How can a nanobody hold a protein surface where acidic, basic and aromatic side chains lie side by side? Burying a ring can pay, while burying a charge without a partner is costly. The target here is a Rieske domain-containing protein from Streptomyces. All structures and binding outcomes below come from computation, not experiment.

Target sequence: MTHPVDSAVAPSAQVPSVTLKLDDIPERTPHPVTIGRRALLLFRYGDWVYATAARCTHQGVELADGELSGSLLRCPWHGVKFDIRTGARVNQPNCRDLRTFRTEVEDDQVTVYDQAISAPKGATS

Starting nanobody: EVQLVESGGGLVQPGGSLRLSCAASGVTSSDYIMGWFRQAPGKGREFVATHTNRGGKERTNYADSVKGRFTISRDNAGNSVYLQMNSLRAEDTAVYYCLFLEVEGYDNPDFTEYWGQGTQVTVSS

Modelled complex:
Amino acid sequence: MTHPVDSAVAPSAQVPSVTLKLDDIPERTPHPVTIGRRALLLFRYGDWVYATAARCTHQGVELADGELSGSLLRCPWHGVKFDIRTGARVNQPNCRDLRTFRTEVEDDQVTVYDQAISAPKGATS
Amino acid sequence: EVQLVESGGGLVQPGGSLRLSCAASGVTSSDYIMGWFRQAPGKGREFVATHTNRGGKERTNYADSVKGRFTISRDNAGNSVYLQMNSLRAEDTAVYYCLFLEVEGYDNPDFTEYWGQGTQVTVSS
Repeated sequence: MTHPVDSAVAPSAQVPSVTLKLDDIPERTPHPVTIGRRALLLFRYGDWVYATAARCTHQGVELADGELSGSLLRCPWHGVKFDIRTGARVNQPNCRDLRTFRTEVEDDQVTVYDQAISAPKGATS
Repeated sequence: EVQLVESGGGLVQPGGSLRLSCAASGVTSSDYIMGWFRQAPGKGREFVATHTNRGGKERTNYADSVKGRFTISRDNAGNSVYLQMNSLRAEDTAVYYCLFLEVEGYDNPDFTEYWGQGTQVTVSS
């Protein structure tokens, strides 16, 4: 369990970020966003939002048109699947994991940080 | 293990109303999303409405196609969620599936997804 400690949120002044209205993010649909020059995808599940890199690690294909089933995002060109919660690649042994990024949802706003996070342990087998 | 019991589907004339119910049992998390998706013949499963509880704060979310006609609500006593469907149209005809998404963790949490068996709503004159 990740705990929100006293300093973890404060670095937002030093970390590039973007803030959106939660209502502008469609439910369970890849939603492109940029922070400076970094392209990301957002995935909304009610009041929770996950963020990943926008391009597949296999050959750099845009993931925005990928098929999302549960937490698994399928790359449209090569069928590589990623768990958008952790970035873990599921079905292609020679691809790197997809980077995930910190988000915060407060009231009706989502802040996405250009701050990569470690994949949570305990993804189901 | 979360179990979902759906009810309330049926046949109704255009302009009519139905109320769907979904009861969840076996819940172990205080953070969750409950709601409804639907699937019409020949189409994919479509988001309808959700009720989210995150840290005691509650929020509802609706697909644009149902805003103003459908209302999601919650019964505190039984971990039940309801979908009041008014001004029904032929295009609302579908199998309606209850979703329960149990959320654990704080920042970038895990979730477990449970689906009901579905209940048929048919809008026909």

Numbering runs sequentially along each chain, and residues are the binder's unless marked as the target's. Each variant is compared with the baseline, the best design so far. The first baseline is the starting nanobody, which has no reliably modelled binding mode.

## Y32L, R54Y and N108F

Do Y32L, R54Y and N108F, one in each CDR, weaken binding? Yes, they are predicted to. All three give less polar side chains, but neither design docks convincingly, so no contacts explain the loss.

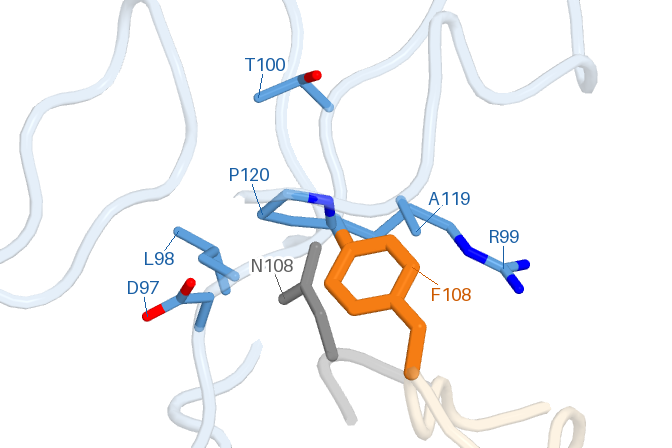
N108F near target residues D97, L98, R99 and T100, with the old side chain gray, the new one orange and the target blue. Each close-up shows one of several predicted models, with close polar atoms joined by dashes; the description keeps to bonds found in a majority of the models.

## N53D

Is N53D, in CDR2, likely to gain or lose affinity? It is likely to lose it. An amide becomes a negatively charged carboxylate of similar size, but the placement stays too uncertain to say why that hurts.

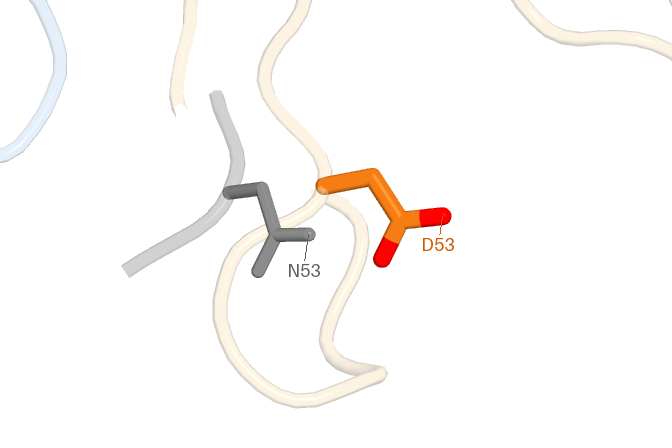
N53D, with no target residue close enough to draw.

## N53L

Is N53L a gain or a loss for binding? The model suggests a gain, and this variant becomes the baseline. A defined binding mode emerges, although the hydrophobic leucine only grazes target W48. So light a contact hardly explains the gain; leucine may instead influence the loop's shape.

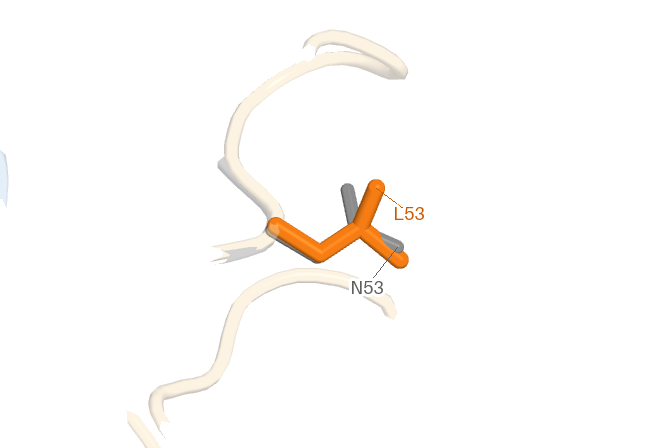
N53L, with no target residue within drawing range.

## R59Q, L99V and F111D

Do R59Q in CDR2 and L99V and F111D in CDR3 reduce binding? Yes, predicted binding falls sharply, and the docking becomes unreliable. R59 forms salt bridges with target D23, D47 and D108, which neutral glutamine cannot do. F111 rests against target Y45, Y50, S71 and R85, a partly aromatic patch probably ill suited to aspartate. L99 only brushes target R28. The individual effects cannot be separated.

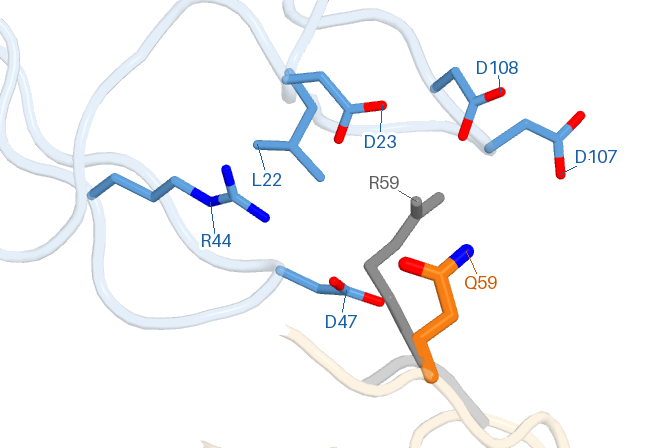
R59Q overlaid beside target D23, R44, D47 and D108.

## L99M, P109G and F111Y

Do the CDR3 substitutions L99M, P109G and F111Y impair binding? Yes, severely in the prediction, and no dependable pose remains. P109 makes a backbone hydrogen bond to target Y50, and glycine may loosen that stretch of loop. Tyrosine adds a hydroxyl to the closely packed ring at 111, while methionine alters a marginal contact. Any of them could contribute.

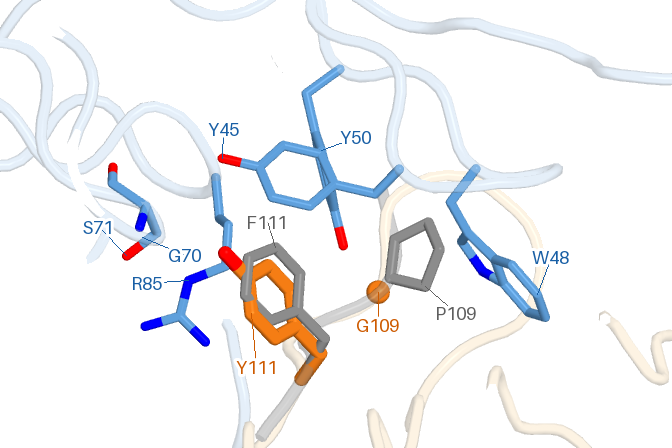
F111Y and P109G near target Y45, W48, Y50 and R85.

## R59K

Does R59K compromise binding relative to the baseline? Yes, modelled binding is weaker and the pose becomes uncertain. Besides its salt bridges, arginine hydrogen-bonds to the backbone of target D107 and lies against target L22. Lysine keeps the charge, so arginine's reach and broad, multi-donor guanidinium group probably matter too.

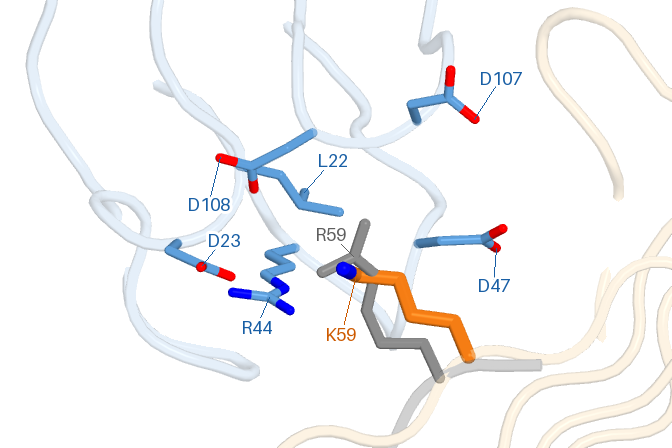
R59K among target D23, D47, D107 and D108.

## F111N

Does F111N weaken binding? Yes, greatly, according to the model, which can no longer place the binder with confidence. This substitution tests position 111 alone. A small polar amide presumably cannot replace the phenyl ring's packing against target Y45, Y50 and R85.

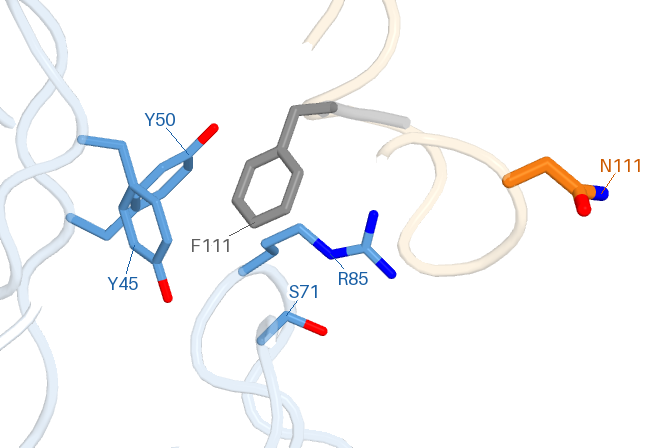
F111N overlaid beside target Y45, Y50, S71 and R85.

## I33Q, T52I and R54S

Are I33Q in CDR1 and T52I and R54S in CDR2 likely to gain or lose affinity? A large loss is expected, with no settled pose. All three original residues touch target W48; I33 also meets target Y45, and T52 and R54 meet target D47. Changing their size and polarity together may dismantle this patch, though no single substitution can be blamed.

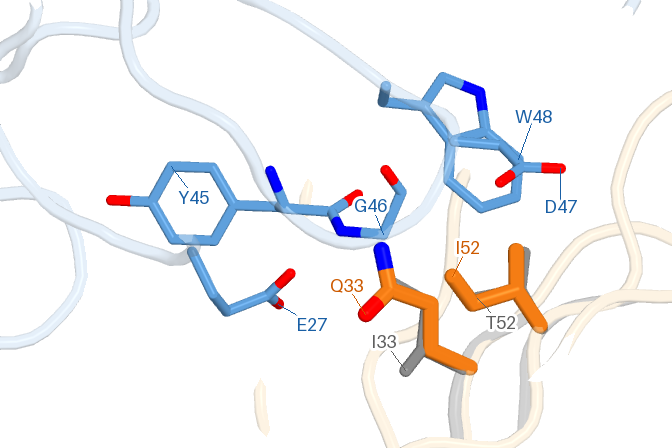
I33Q and T52I overlaid near target Y45, D47 and W48.

## R54I

Is R54I a gain or a loss? It is a large predicted gain, and becomes the baseline. Arginine hydrogen-bonds to the backbone of target D47 and lies against target W48. Isoleucine keeps only the tryptophan contact, and the binder shifts. I33 now packs against target E27, T50 hydrogen-bonds to it, and framework F47 meets target P26. D31 and I33 leave target W48, and T52 leaves target D47.

A compact hydrophobic side chain may allow a better overall seating. Tyrosine and serine at 54 appeared only alongside other substitutions, so their own effects are unknown.

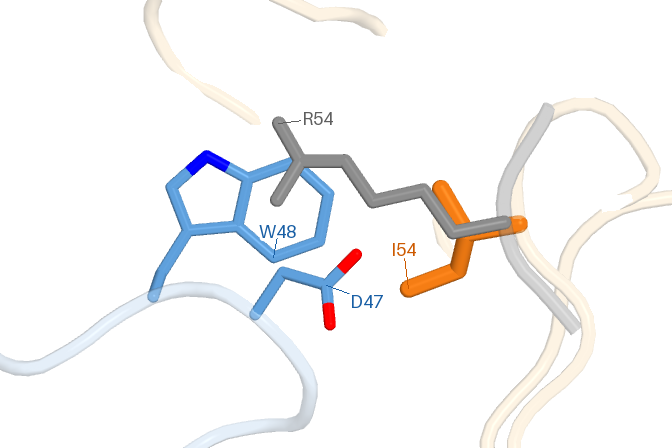
R54I overlaid beside target D47 and W48.

## T52A, R59Y and L101F

Do T52A, R59Y and L101F reduce binding? Yes, the computed drop is steep, and the binding mode becomes unclear. Tyrosine cannot reproduce R59's salt bridges to target D47 and D108. In CDR3, phenylalanine might crowd target Y45, where L101 sits. T52 makes only faint contacts, but its share of the loss is unresolved.

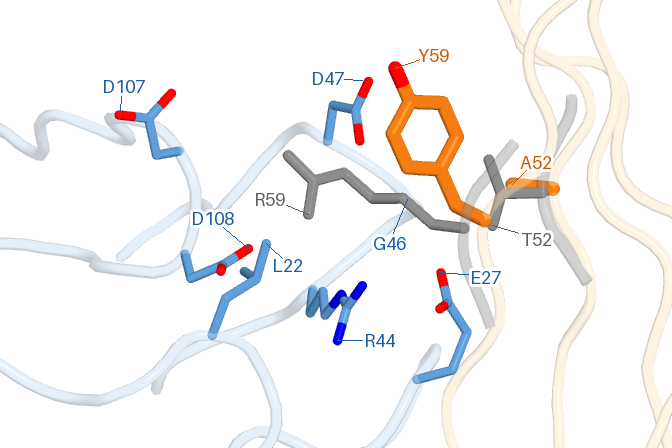
R59Y and T52A overlaid near target E27, G46, D47 and D108.

## T52S, Y106T and D110I

Do T52S in CDR2 and Y106T and D110I in CDR3 impair binding? No, they improve predicted binding, and all three enter the baseline. Y106 merely skims target W48, whereas T106 hydrogen-bonds to it through the backbone. S52 has no lasting contact, and I110 gives up a salt bridge to target R85.

Elsewhere, framework N61 gains a hydrogen bond to target E27, while R59 sits near the like charge of target R44. The new hydrogen bonds may outweigh the costs, but the credit belongs to the set.

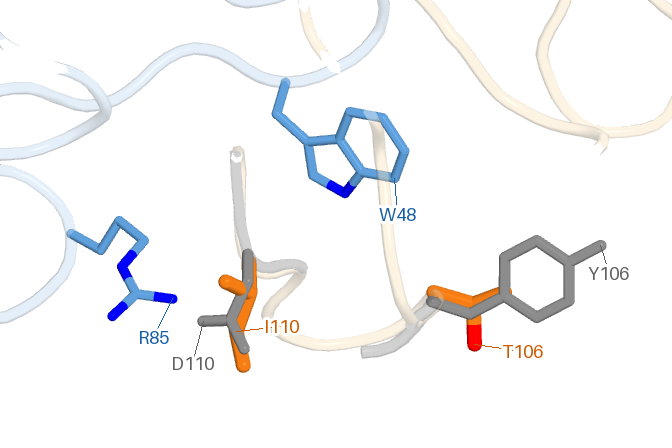
Y106T and D110I with target W48 and R85.

## N108L

Does N108L, in CDR3, compromise binding? No, it roughly matches the baseline in the prediction and is not kept. Asparagine lightly touches target R85 and T86. Leucine packs against both and adds a backbone hydrogen bond to target R85, yet these extra contacts bring no clear benefit.

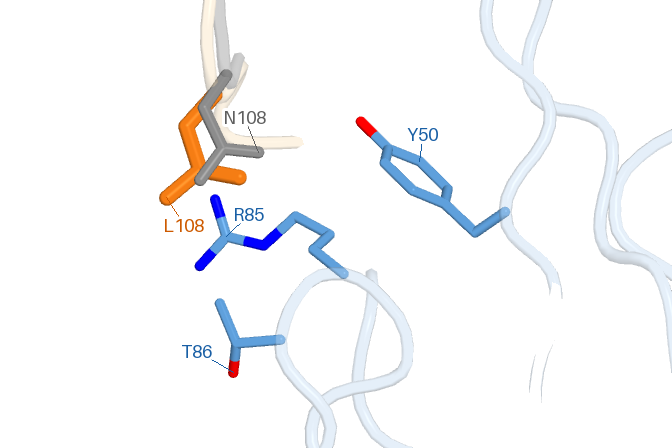
N108L near target Y50, R85 and T86.

## E113D

Does E113D, in CDR3, weaken binding? No, modelled binding looks unaffected, and the baseline retains glutamate. The shorter aspartate preserves the salt bridge to target R28 and the hydrogen bond to the backbone of target G70, though it packs less against that glycine. The carboxylate seems to matter more than its reach.

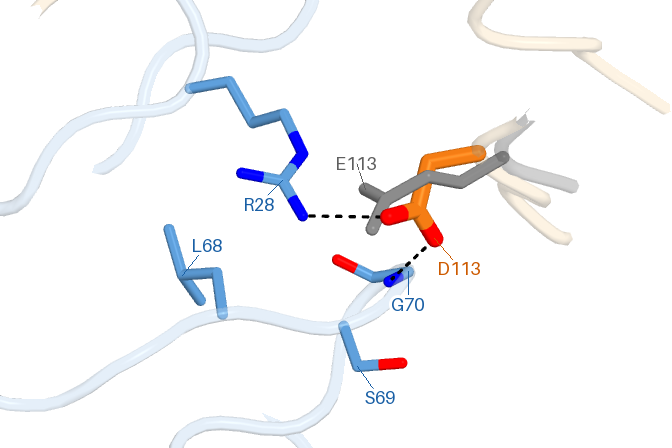
E113D beside target R28, S69 and G70.

## I33L, R59F and G105I

Are I33L, R59F and G105I likely to gain or lose affinity? They are likely to lose it. F59 packs against target L22, G46 and D47 but forfeits arginine's salt bridges. L33 keeps target E27 while losing target Y45 and G46. Position 105, in CDR3, loses its slight touch on target W48, and I54 also leaves that ring. New polar contacts, including a salt bridge from K57 to target D47, apparently do not compensate.

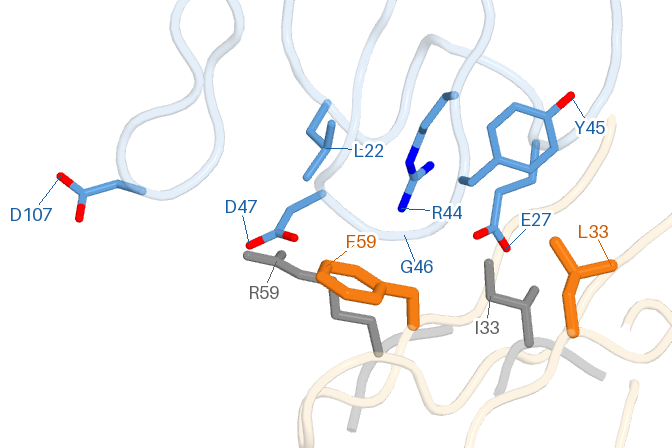
R59F and I33L near target L22, E27, Y45 and D47.

## P109L, F111Y and E113S

Are P109L, F111Y and E113S a gain or a loss? The prediction is a heavy loss, with no trustworthy pose. P109 and F111 both lie against target W48 and engage target R85. Leucine removes proline's backbone constraint, tyrosine adds a polar hydroxyl, and serine cannot form a salt bridge with target R28. Their separate costs are unknown.

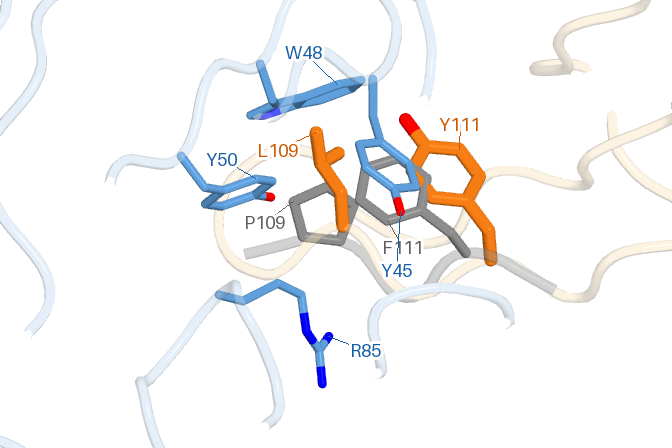
F111Y and P109L overlaid near target Y45, W48, Y50 and R85.

## What the target wants

The best design carries T52S, N53L, R54I, Y106T and D110I. Its interface is confidently modelled, and its predicted binding is far better than at the start.

Final nanobody: EVQLVESGGGLVQPGGSLRLSCAASGVTSSDYIMGWFRQAPGKGREFVATHSLIGGKERTNYADSVKGRFTISRDNAGNSVYLQMNSLRAEDTAVYYCLFLEVEGTDNPIFTEYWGQGTQVTVSS

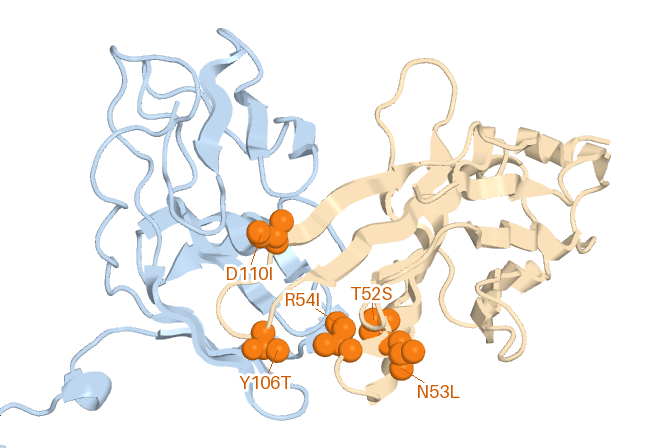
The final complex, with the target pale blue, the binder pale orange and the substituted side chains as orange spheres.

The predictions favor nonpolar cover for target Y45, W48 and Y50, supplied by I33, I54, L101, V103, P109 and F111. Single substitutions support isoleucine at 54, phenylalanine at 111 and, for less clear reasons, leucine at 53.

Around that patch, they favor matched polar partners: arginine at 59 for target D47 and D108, either acid at 113 for target R28, and hydrogen bonds from T50 and N61 to target E27. Framework F37 and W115 also pack against target R28.

The predictions argue against aspartate at 53, asparagine at 111 and even lysine at 59. Every variant replacing R59, P109 or F111 fares worse in the model, though P109 is never changed alone. Extra packing at 108 offers no evident advantage.